# Substitutions in an antibody Fv against DNA methyltransferase

The target was DNA methyltransferase: MDEIAVERVLRIVELVPAARVVAYGTVGAVADCSPRYVGRVMREFGSNVTWWRVVNAAGILPPEIFARARIHWEDEGTPHSHDRVERVAFVDVDELDELWRTHGIEPKCG

The starting Fv, with each chain numbered sequentially, was: VH: EVQLVQSGAEVKKPGSSVKVSCKASGYTFNDYPISWVRQAPGQGLEWMGEIDPKLDTTYYAQKFQGRVTITADESTSTAYMELSSLRSEDTAVYYCARPEVLSDAFEYWGQGTLVTVSS VL: NFMLTQPHSVSESPGKTVTISCTRSSGSIRKNFVQWYQQRPGSAPTTVIYRYNERPSGVPDRFSGSIDSSSNSASLTISGLKTEDEADYYCQSDDDIDYPLVFGGGTKLTVL

Backbone model:
């Protein structure tokens, strides 16, 4: 169900630690959906979660929200240059899967 | 029951524009994005861009450098792809396709629209 | 920002098994689903495998998909080949750096 899949994506995103980021494809691998689906979920439902911690694999966010994201990166101490998050800040798929497995709550109601 | 029906073949001169339509039926139009994929004769598939009608958000492949405009009209359940400044290498079959929800695999394809660009 | 490499052509006899490879040049094959499309001459593509190894309704179970993380590749396997399987086959995956989807270059399957 779309509602369950949306909630799974958002819950996984909320597990990303401060000063860290995750690529759309990494979230998708753990949530069992495509990176484009993750991107759509973030655009439609992401405003109430830690959206600035979800970036593309180059460490970049869409230009229209980039300035707001950079404020969060500065506040959290996220390693970044003026235009992207640094590789060292990325949570890989094995780490995110571990976070989901140990702390995640699978959505059950629609 | 889901169908994507495209407009007919077109012959165009270099420098002109073409607008191909894709009428969707059998589902709620705004619930799914529509992608456009082209295929030059004897060549492989090439993704051009996508529109999400619910969010009115459009994505374009970098290659088309502002030459492509993708739009949607919910009232007629129709997506459009317009390609401007046509060149001979734009001769191709143009497909619309609807992705599957979670995988984004192209589950439904239009029949294709041949656009021929010649002098 | 990656490529998917397929063999240009493969051929095999009816009743036999063929495997078509799809190798990803960068980034992990595990992070982005691999889809497989069949295209017969003069027709639109159709999906035969999605999400690495799942079949849409109506696709026979002689079509199967797999991945191999060590070679960073996906494979389409068609067993019990039939003459109607003669087609072009494309793998596809997502690029989560830039926005084009990436298709493989296609493999022409000839059933002799």
């Amino acid at each position: 169900m779309d509602e369950i899949a949306v909630e799974r994506v958002l819950r996984i995103v909320e597990l990303v630690p401060a000063a860290r980021v995750v690529a759309y494809g990494t979230v998708g691998a753990v949530a069992d959906c495509s990176p484009r689906y993750v991107g759509r979920v973030m655009r439609e439902f992401g405003s109430n979660v830690t959206w600035w911690r979800v970036v593309n694999a180059a460490g970049i966010l869409p230009p229209e929200i980039f300035a707001r994201a950079r404020i969060h990166w500065e506040d959290e101490g996220t390693p970044h240059s003026h235009d992207r998050v640094e590789r060292v800040a990325f949570v890989d798929v094995d780490e995110l899967d571990e976070l989901w497995r140990t702390h995640g709550i699978e959505p059950k109601c629609g | 029951e889901v169908q994507l029906v495209q407009s007919g073949a077109e012959v165009k001169k270099p420098g002109s524009s073409v607008k191909v339509s894709c009428k969707a039926s059998g589902y709620t139009f705004n619930d799914y994005p529509i992608s456009w994929v082209r295929q030059a004769p004897g060549q492989g598939l090439e993704w051009m861009g996508e529109i999400d009608p619910k969010l009115d958000t459009t994505y374009y492949a970098q290659k088309f450098q502002g030459r492509v405009t993708i739009t949607a009209d919910e009232s007629t359940s129709t997506a459009y792809m317009e390609l401007s400044s046509l060149r001979s290498e734009d001769t191709a079959v143009y497909y619309c396709a609807r992705p599957e929800v979670l995988s984004d695999a192209f589950e439904y394809w239009g029949q294709g629209t041949l656009v021929t660009v010649s002098s | 920002n990656f490529m998917l490499t397929q063999p240009h052509s493969v051929s095999e006899s009816p009743g036999k098994t063929v495997t078509i490879s799809c190798t990803r040049s960068s980034g992990s094959i595990r992070k982005n689903f691999v889809q497989w499309y069949q295209q017969r001459p003069g027709s639109a593509p159709t999906t035969v495998i999605y999400r690495y190894n799942e079949r849409p309704s109506g696709v026979p179970d002689r079509f199967s998909g797999s991945i191999d993380s060590s070679s960073n590749s996906a494979s389409l396997t068609i067993s019990g080949l039939k003459t109607e399987d003669e087609a072009d086959y494309y793998c596809q995956s997502d690029d989560d750096i830039d926005y084009p989807l990436v298709f493989g270059g296609g493999t022409k399957l000839t059933v002799l």

All structures and binding outcomes described here were computed, and none was measured.

## Step 1: heavy-chain alanine 105 to valine

Changing heavy-chain alanine 105 to valine left predicted binding about the same. Neither side chain made a lasting target contact from this CDR-H3 position. Light-chain Lys31 lost its packing against target Thr26, at no evident cost. The starting design remained the parent.

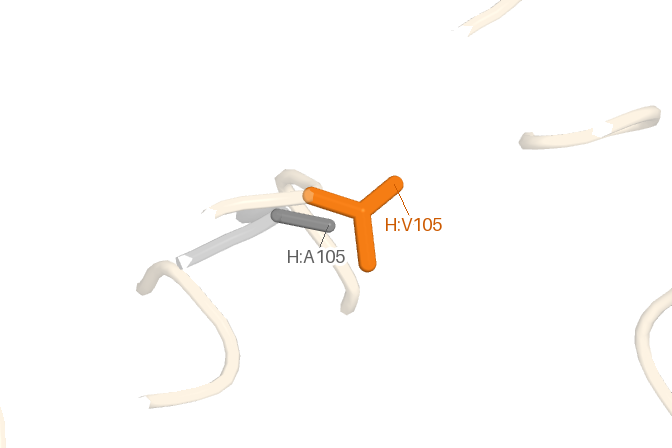
Heavy-chain alanine 105 to valine, with the old side chain gray and the new one orange; target residues, blue in close-ups, are too distant to appear. Here and below, any dashes link polar atoms that lie close in one sampled model; only those that persist from model to model count as bonds in the text.

## Step 2: heavy-chain lysine 54 to serine and valine 101 to alanine

Heavy-chain lysine 54 to serine, with valine 101 to alanine, scored about level with the parent. In CDR-H2, Ser54 gave up the salt bridge to target Glu44. In CDR-H3, Ala101 traded packing against target Tyr37 for a backbone hydrogen bond to target Arg40. Some light-chain packing also disappeared. The salt bridge seemed dispensable, and neither substitution was kept.

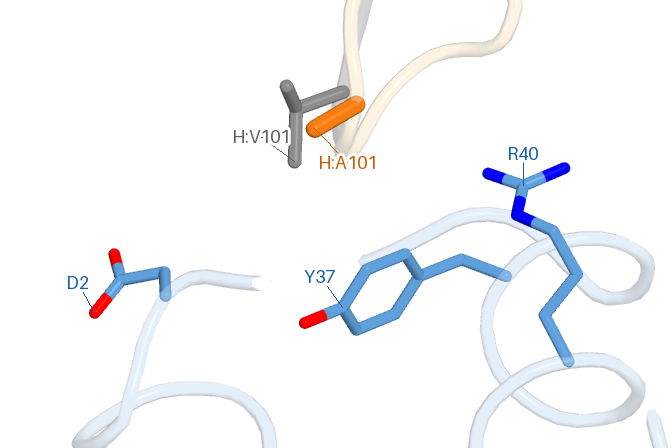
Heavy-chain valine 101 to alanine, beside target Asp2, Tyr37 and Arg40.

## Step 3: heavy-chain phenylalanine 106 to tyrosine

Predicted binding was essentially unchanged by heavy-chain phenylalanine 106 to tyrosine. Phe106 in CDR-H3 had no persistent target contact, and tyrosine only grazed target Arg36. The backbone of heavy-chain Val101 gained a hydrogen bond to target Arg40, but the parent stayed.

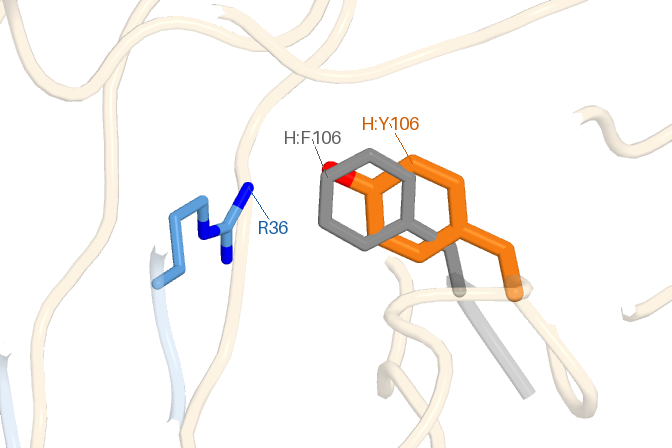
Heavy-chain phenylalanine 106 to tyrosine, with target Arg36.

## Step 4: heavy-chain leucine 55 to tyrosine, light-chain leucine 101 to tyrosine

Heavy-chain leucine 55 to tyrosine and light-chain leucine 101 to tyrosine together gave a better predicted binder. In CDR-H2, Leu55 had rested against target Glu44. Tyr55 hydrogen-bonded to that glutamate and packed against target Arg43, its hydroxyl and ring suiting this charged helix.

In CDR-L3, Tyr101 only brushed target Arg36, where leucine had packed. The loop's other contacts shifted, including a new hydrogen bond from light-chain Asp98 to target Asn56. Either substitution could have supplied the gain, and both entered the parent.

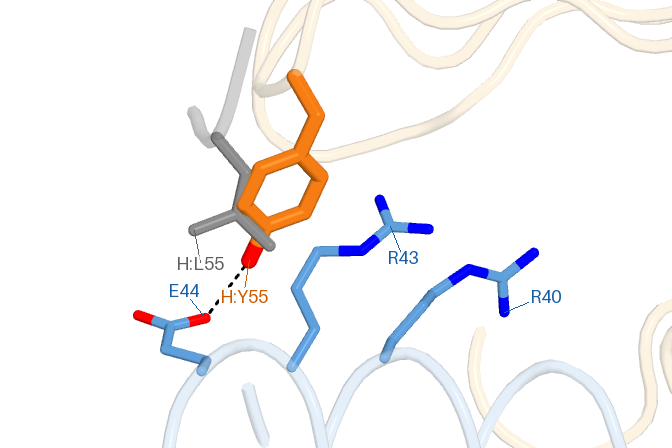
Heavy-chain leucine 55 to tyrosine, with target Arg40, Arg43 and Glu44.

## Step 5: heavy-chain tyrosine 55 to asparagine, light-chain aspartate 96 to tyrosine

With heavy-chain tyrosine 55 to asparagine and light-chain aspartate 96 to tyrosine, the Fv was predicted to bind far worse. It could not be placed reliably on the target, so its contacts were unknown. In the parent, Asp96 in CDR-L3 had hydrogen-bonded to the backbone of target Gly25 and Ala57. A bulky ring may not have fitted there, and asparagine may have been too short to replace heavy-chain Tyr55. Both substitutions were dropped.

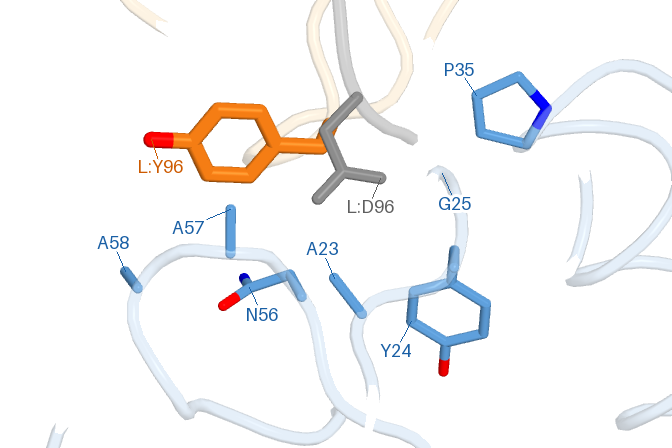
Light-chain aspartate 96 to tyrosine, near target Gly25, Pro35 and Ala57.

## Step 6: heavy-chain leucine 102 to valine and aspartate 104 to leucine

Heavy-chain leucine 102 to valine, paired with aspartate 104 to leucine, was inferior by the score. In CDR-H3, Val102 preserved the main-chain hydrogen bond with target Ser34 and the packing against target Tyr37. Leu104 lay against target Ser34 and Arg36 but lost aspartate's hydrogen bond to the serine and its salt bridges to target Arg36 and Arg40. A hydrophobic group in this polar spot was a plausible cause, though it was not tested alone. The parent was retained.

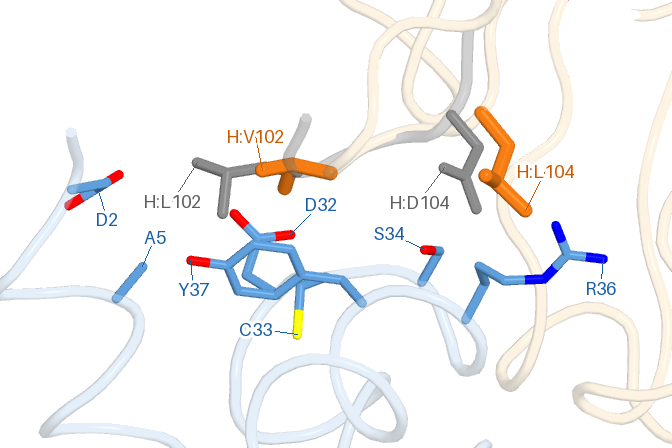
Heavy-chain leucine 102 to valine and aspartate 104 to leucine, with target Cys33, Ser34, Arg36 and Tyr37.

## Step 7: light-chain asparagine 32 to histidine

Predicted binding was stronger after light-chain asparagine 32 to histidine. Asn32 in CDR-L1 had skimmed target Pro35, whereas His32 had no stable target contact. Heavy-chain Tyr59 gained packing against target Arg36, but the contacts did not clearly explain the improvement. His32 was carried forward.

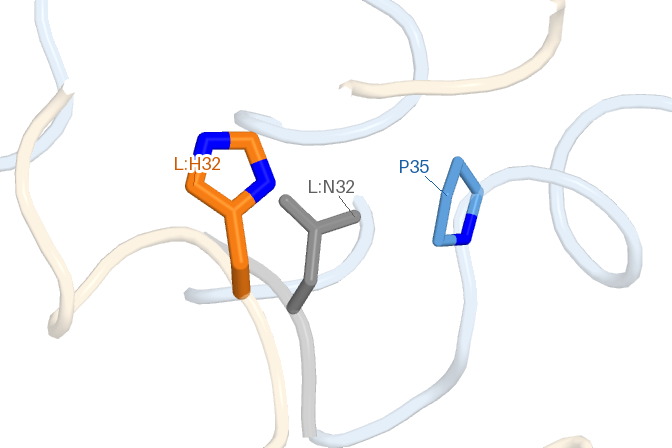
Light-chain asparagine 32 to histidine, near target Pro35.

## Step 8: heavy-chain lysine 54 to asparagine and valine 101 to tyrosine, light-chain lysine 31 to methionine

Combining heavy-chain lysine 54 to asparagine and valine 101 to tyrosine with light-chain lysine 31 to methionine made a poorer predicted binder. Heavy-chain position 54 stayed at the fringe of target Glu44. Heavy-chain Tyr101 added packing against target Met1 and Arg40, as did light-chain Met31 against target Gly25 and Thr26.

Meanwhile, light-chain Asp96 switched its hydrogen bond from the backbone of target Gly25 to that of Ala57, and heavy-chain Tyr59 left target Arg36. The extra packing may have disturbed more useful contacts. None of these substitutions was kept.

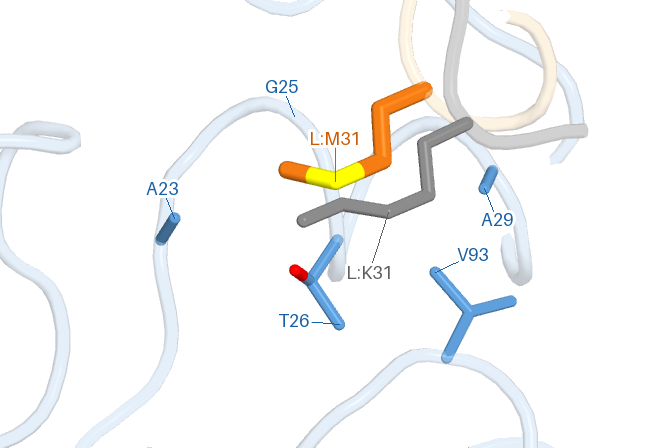
Light-chain lysine 31 to methionine, with target Gly25, Thr26 and Val93.

## Step 9: heavy-chain aspartate 104 to threonine, light-chain lysine 31 to threonine and proline 100 to glycine

The variant carrying heavy-chain aspartate 104 to threonine, light-chain lysine 31 to threonine and light-chain proline 100 to glycine was predicted to bind more tightly. Heavy-chain Thr104 surrendered the hydrogen bond to target Ser34 and the salt bridge to target Arg40, and Gly100 in CDR-L3 lost proline's packing against target Arg36. In CDR-L1, Thr31 lay against target Gly25 instead of Val93, which light-chain Arg30 now engaged.

An acid at heavy-chain 104 was therefore not essential in the model, and small, polar threonine may have been tolerated better than leucine. The credit could not be divided, and all three joined the parent.

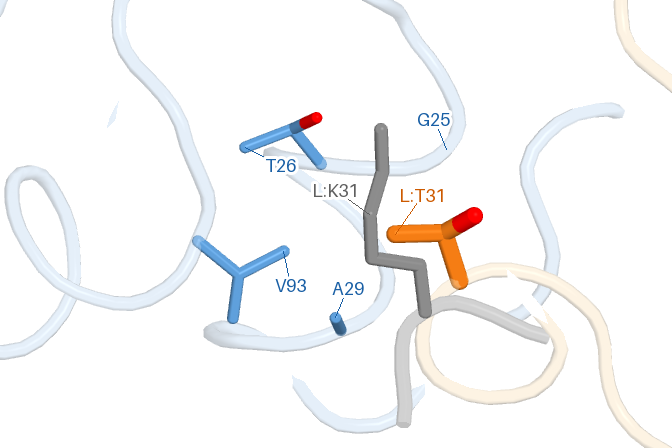
Light-chain lysine 31 to threonine, with target Gly25, Thr26, Ala29 and Val93.

## Step 10: light-chain arginine 30 to serine

Light-chain arginine 30 to serine made predicted binding far weaker. From CDR-L1, Arg30 had packed against target Val93 and formed a salt bridge with target Asp94. Serine did neither and only grazed target Ala29. New contacts from light-chain Thr31 and Ile97 did not compensate, suggesting that arginine's reach and charge mattered. Arg30 stayed.

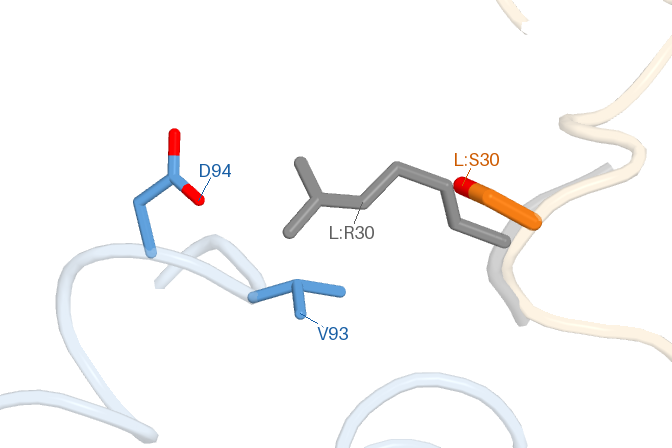
Light-chain arginine 30 to serine, with target Val93 and Asp94.

## Step 11: heavy-chain proline 99 to leucine and alanine 105 to valine

Heavy-chain proline 99 to leucine, with alanine 105 to valine, was superior by the score. Neither CDR-H3 position had held a target contact, and afterwards Leu99 merely brushed target Arg36. Elsewhere, heavy-chain Asp52 gained a salt bridge to that arginine, and the heavy-chain Val101 backbone hydrogen-bonded to target Ser34. Less favorably, heavy-chain Lys54 approached the like-charged target Arg40, and light-chain Phe33 lost packing against target Asp32.

Val105 alone had been neutral in the starting design, so replacing the rigid proline may have let the loop settle differently, perhaps with valine's help. Both were carried forward.

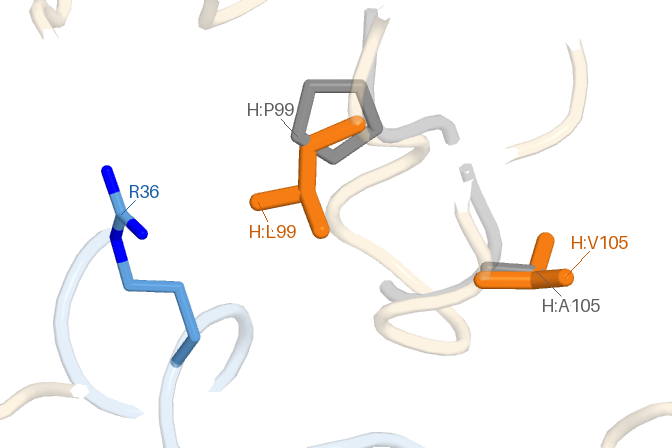
Heavy-chain proline 99 to leucine and alanine 105 to valine, with target Arg36.

## Step 12: light-chain phenylalanine 33 to arginine

Light-chain phenylalanine 33 to arginine produced a much poorer predicted binder. The CDR-L1 ring had covered target Cys33 and Ser34. Arginine instead formed a salt bridge with target Asp32 and hydrogen bonds to the backbone of target Gly28 and Ala29. These polar contacts apparently could not replace the aromatic packing, and the parent stood.

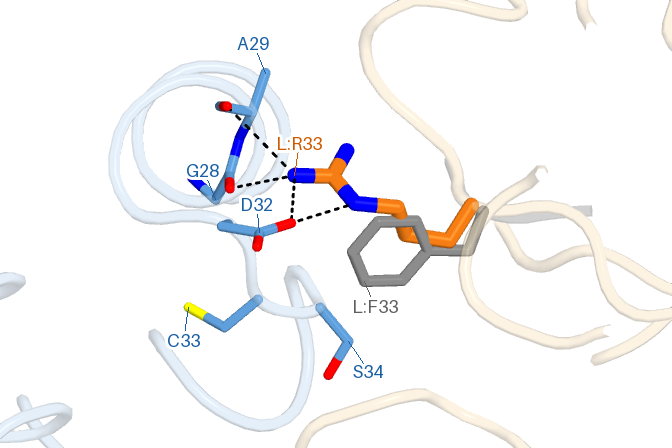
Light-chain phenylalanine 33 to arginine, with target Gly28, Ala29, Asp32, Cys33 and Ser34.

## Step 13: light-chain phenylalanine 33 to threonine and isoleucine 97 to valine

After light-chain phenylalanine 33 to threonine and isoleucine 97 to valine, the Fv was predicted to bind far more weakly. Thr33 lost the packing against target Cys33 and scarcely reached target Ser34. In CDR-L3, Val97 rested on target Ala58 rather than Ala57. Given the previous step, the missing ring was the likelier cause, although valine may have contributed. Both were discarded.

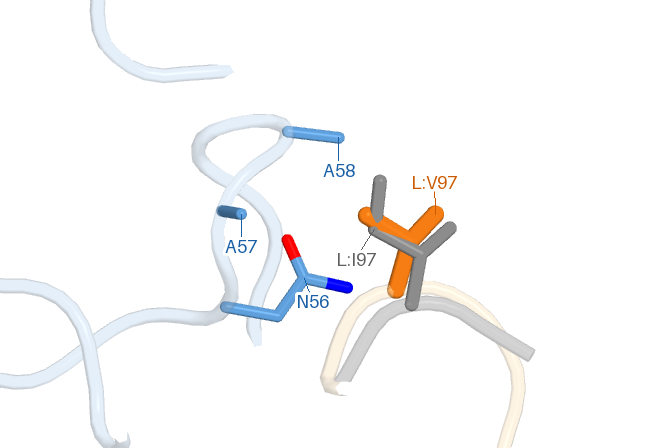
Light-chain isoleucine 97 to valine, with target Asn56, Ala57 and Ala58.

## Step 14: light-chain phenylalanine 33 to tyrosine

With light-chain phenylalanine 33 to tyrosine, predicted binding roughly matched the parent's. Tyrosine kept the packing against target Cys33 and Ser34 and added hydrogen bonds to target Asp32 and the backbone of target Asp32 and Cys33. The ring seemed to be what counted, with the new bonds perhaps only repaying the cost of removing water from the hydroxyl. Phe33 was retained.

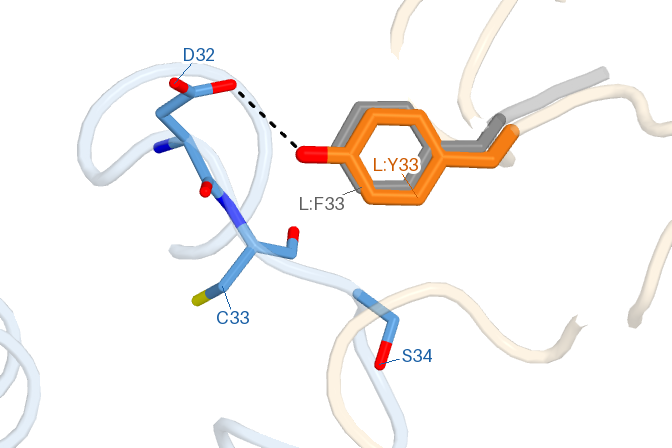
Light-chain phenylalanine 33 to tyrosine, with target Asp32, Cys33 and Ser34.

## The retained substitutions and what the predictions favored

The best design came from step 11 and was predicted to bind far better than the start, with a confidently modelled interface. It carried heavy-chain Tyr55, Leu99, Thr104 and Val105, and light-chain Thr31, His32, Gly100 and Tyr101.

Its sequence was: VH: EVQLVQSGAEVKKPGSSVKVSCKASGYTFNDYPISWVRQAPGQGLEWMGEIDPKYDTTYYAQKFQGRVTITADESTSTAYMELSSLRSEDTAVYYCARLEVLSTVFEYWGQGTLVTVSS VL: NFMLTQPHSVSESPGKTVTISCTRSSGSIRTHFVQWYQQRPGSAPTTVIYRYNERPSGVPDRFSGSIDSSSNSASLTISGLKTEDEADYYCQSDDDIDYGYVFGGGTKLTVL

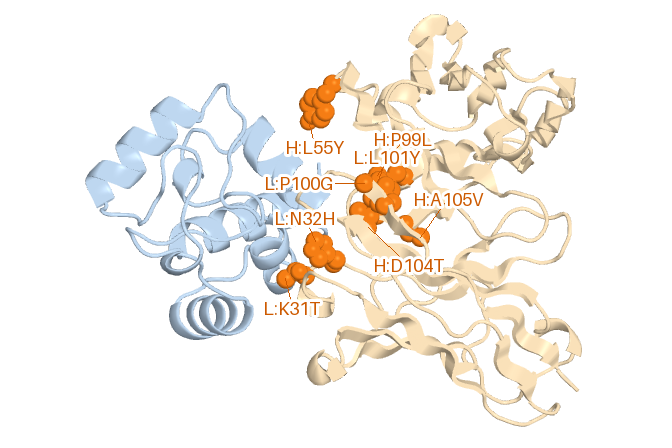
The final complex, with the target pale blue, the Fv pale orange and side chains that differ from the start as orange spheres.

The predictions most clearly favored a long, positive side chain at light-chain 30, reaching target Val93 and Asp94, and an aromatic ring at light-chain 33, covering target Cys33 and Ser34. Paired substitutions also supported tyrosine at heavy-chain 55 against the target's Arg40 to Glu44 stretch, and aspartate at light-chain 96 against the backbone of target Gly25.

Other contacts in the final model were not tested individually. Heavy-chain Glu50 and Asp52 supplied negative charge for target Arg36, with Asp52 also reaching target Arg40, while light-chain Arg51 paired with target Asp32. Aliphatic heavy-chain Val101 and Leu102 packed against target Tyr37 and held target Ser34 through their backbones.

The predictions argued against shortening light-chain Arg30 to serine, removing the ring at light-chain 33 and, less certainly, putting a large hydrophobic residue at heavy-chain 104. Added contacts did not reliably help, whereas some substitutions with little direct contact improved predicted binding, possibly by positioning the loops that carried the interface.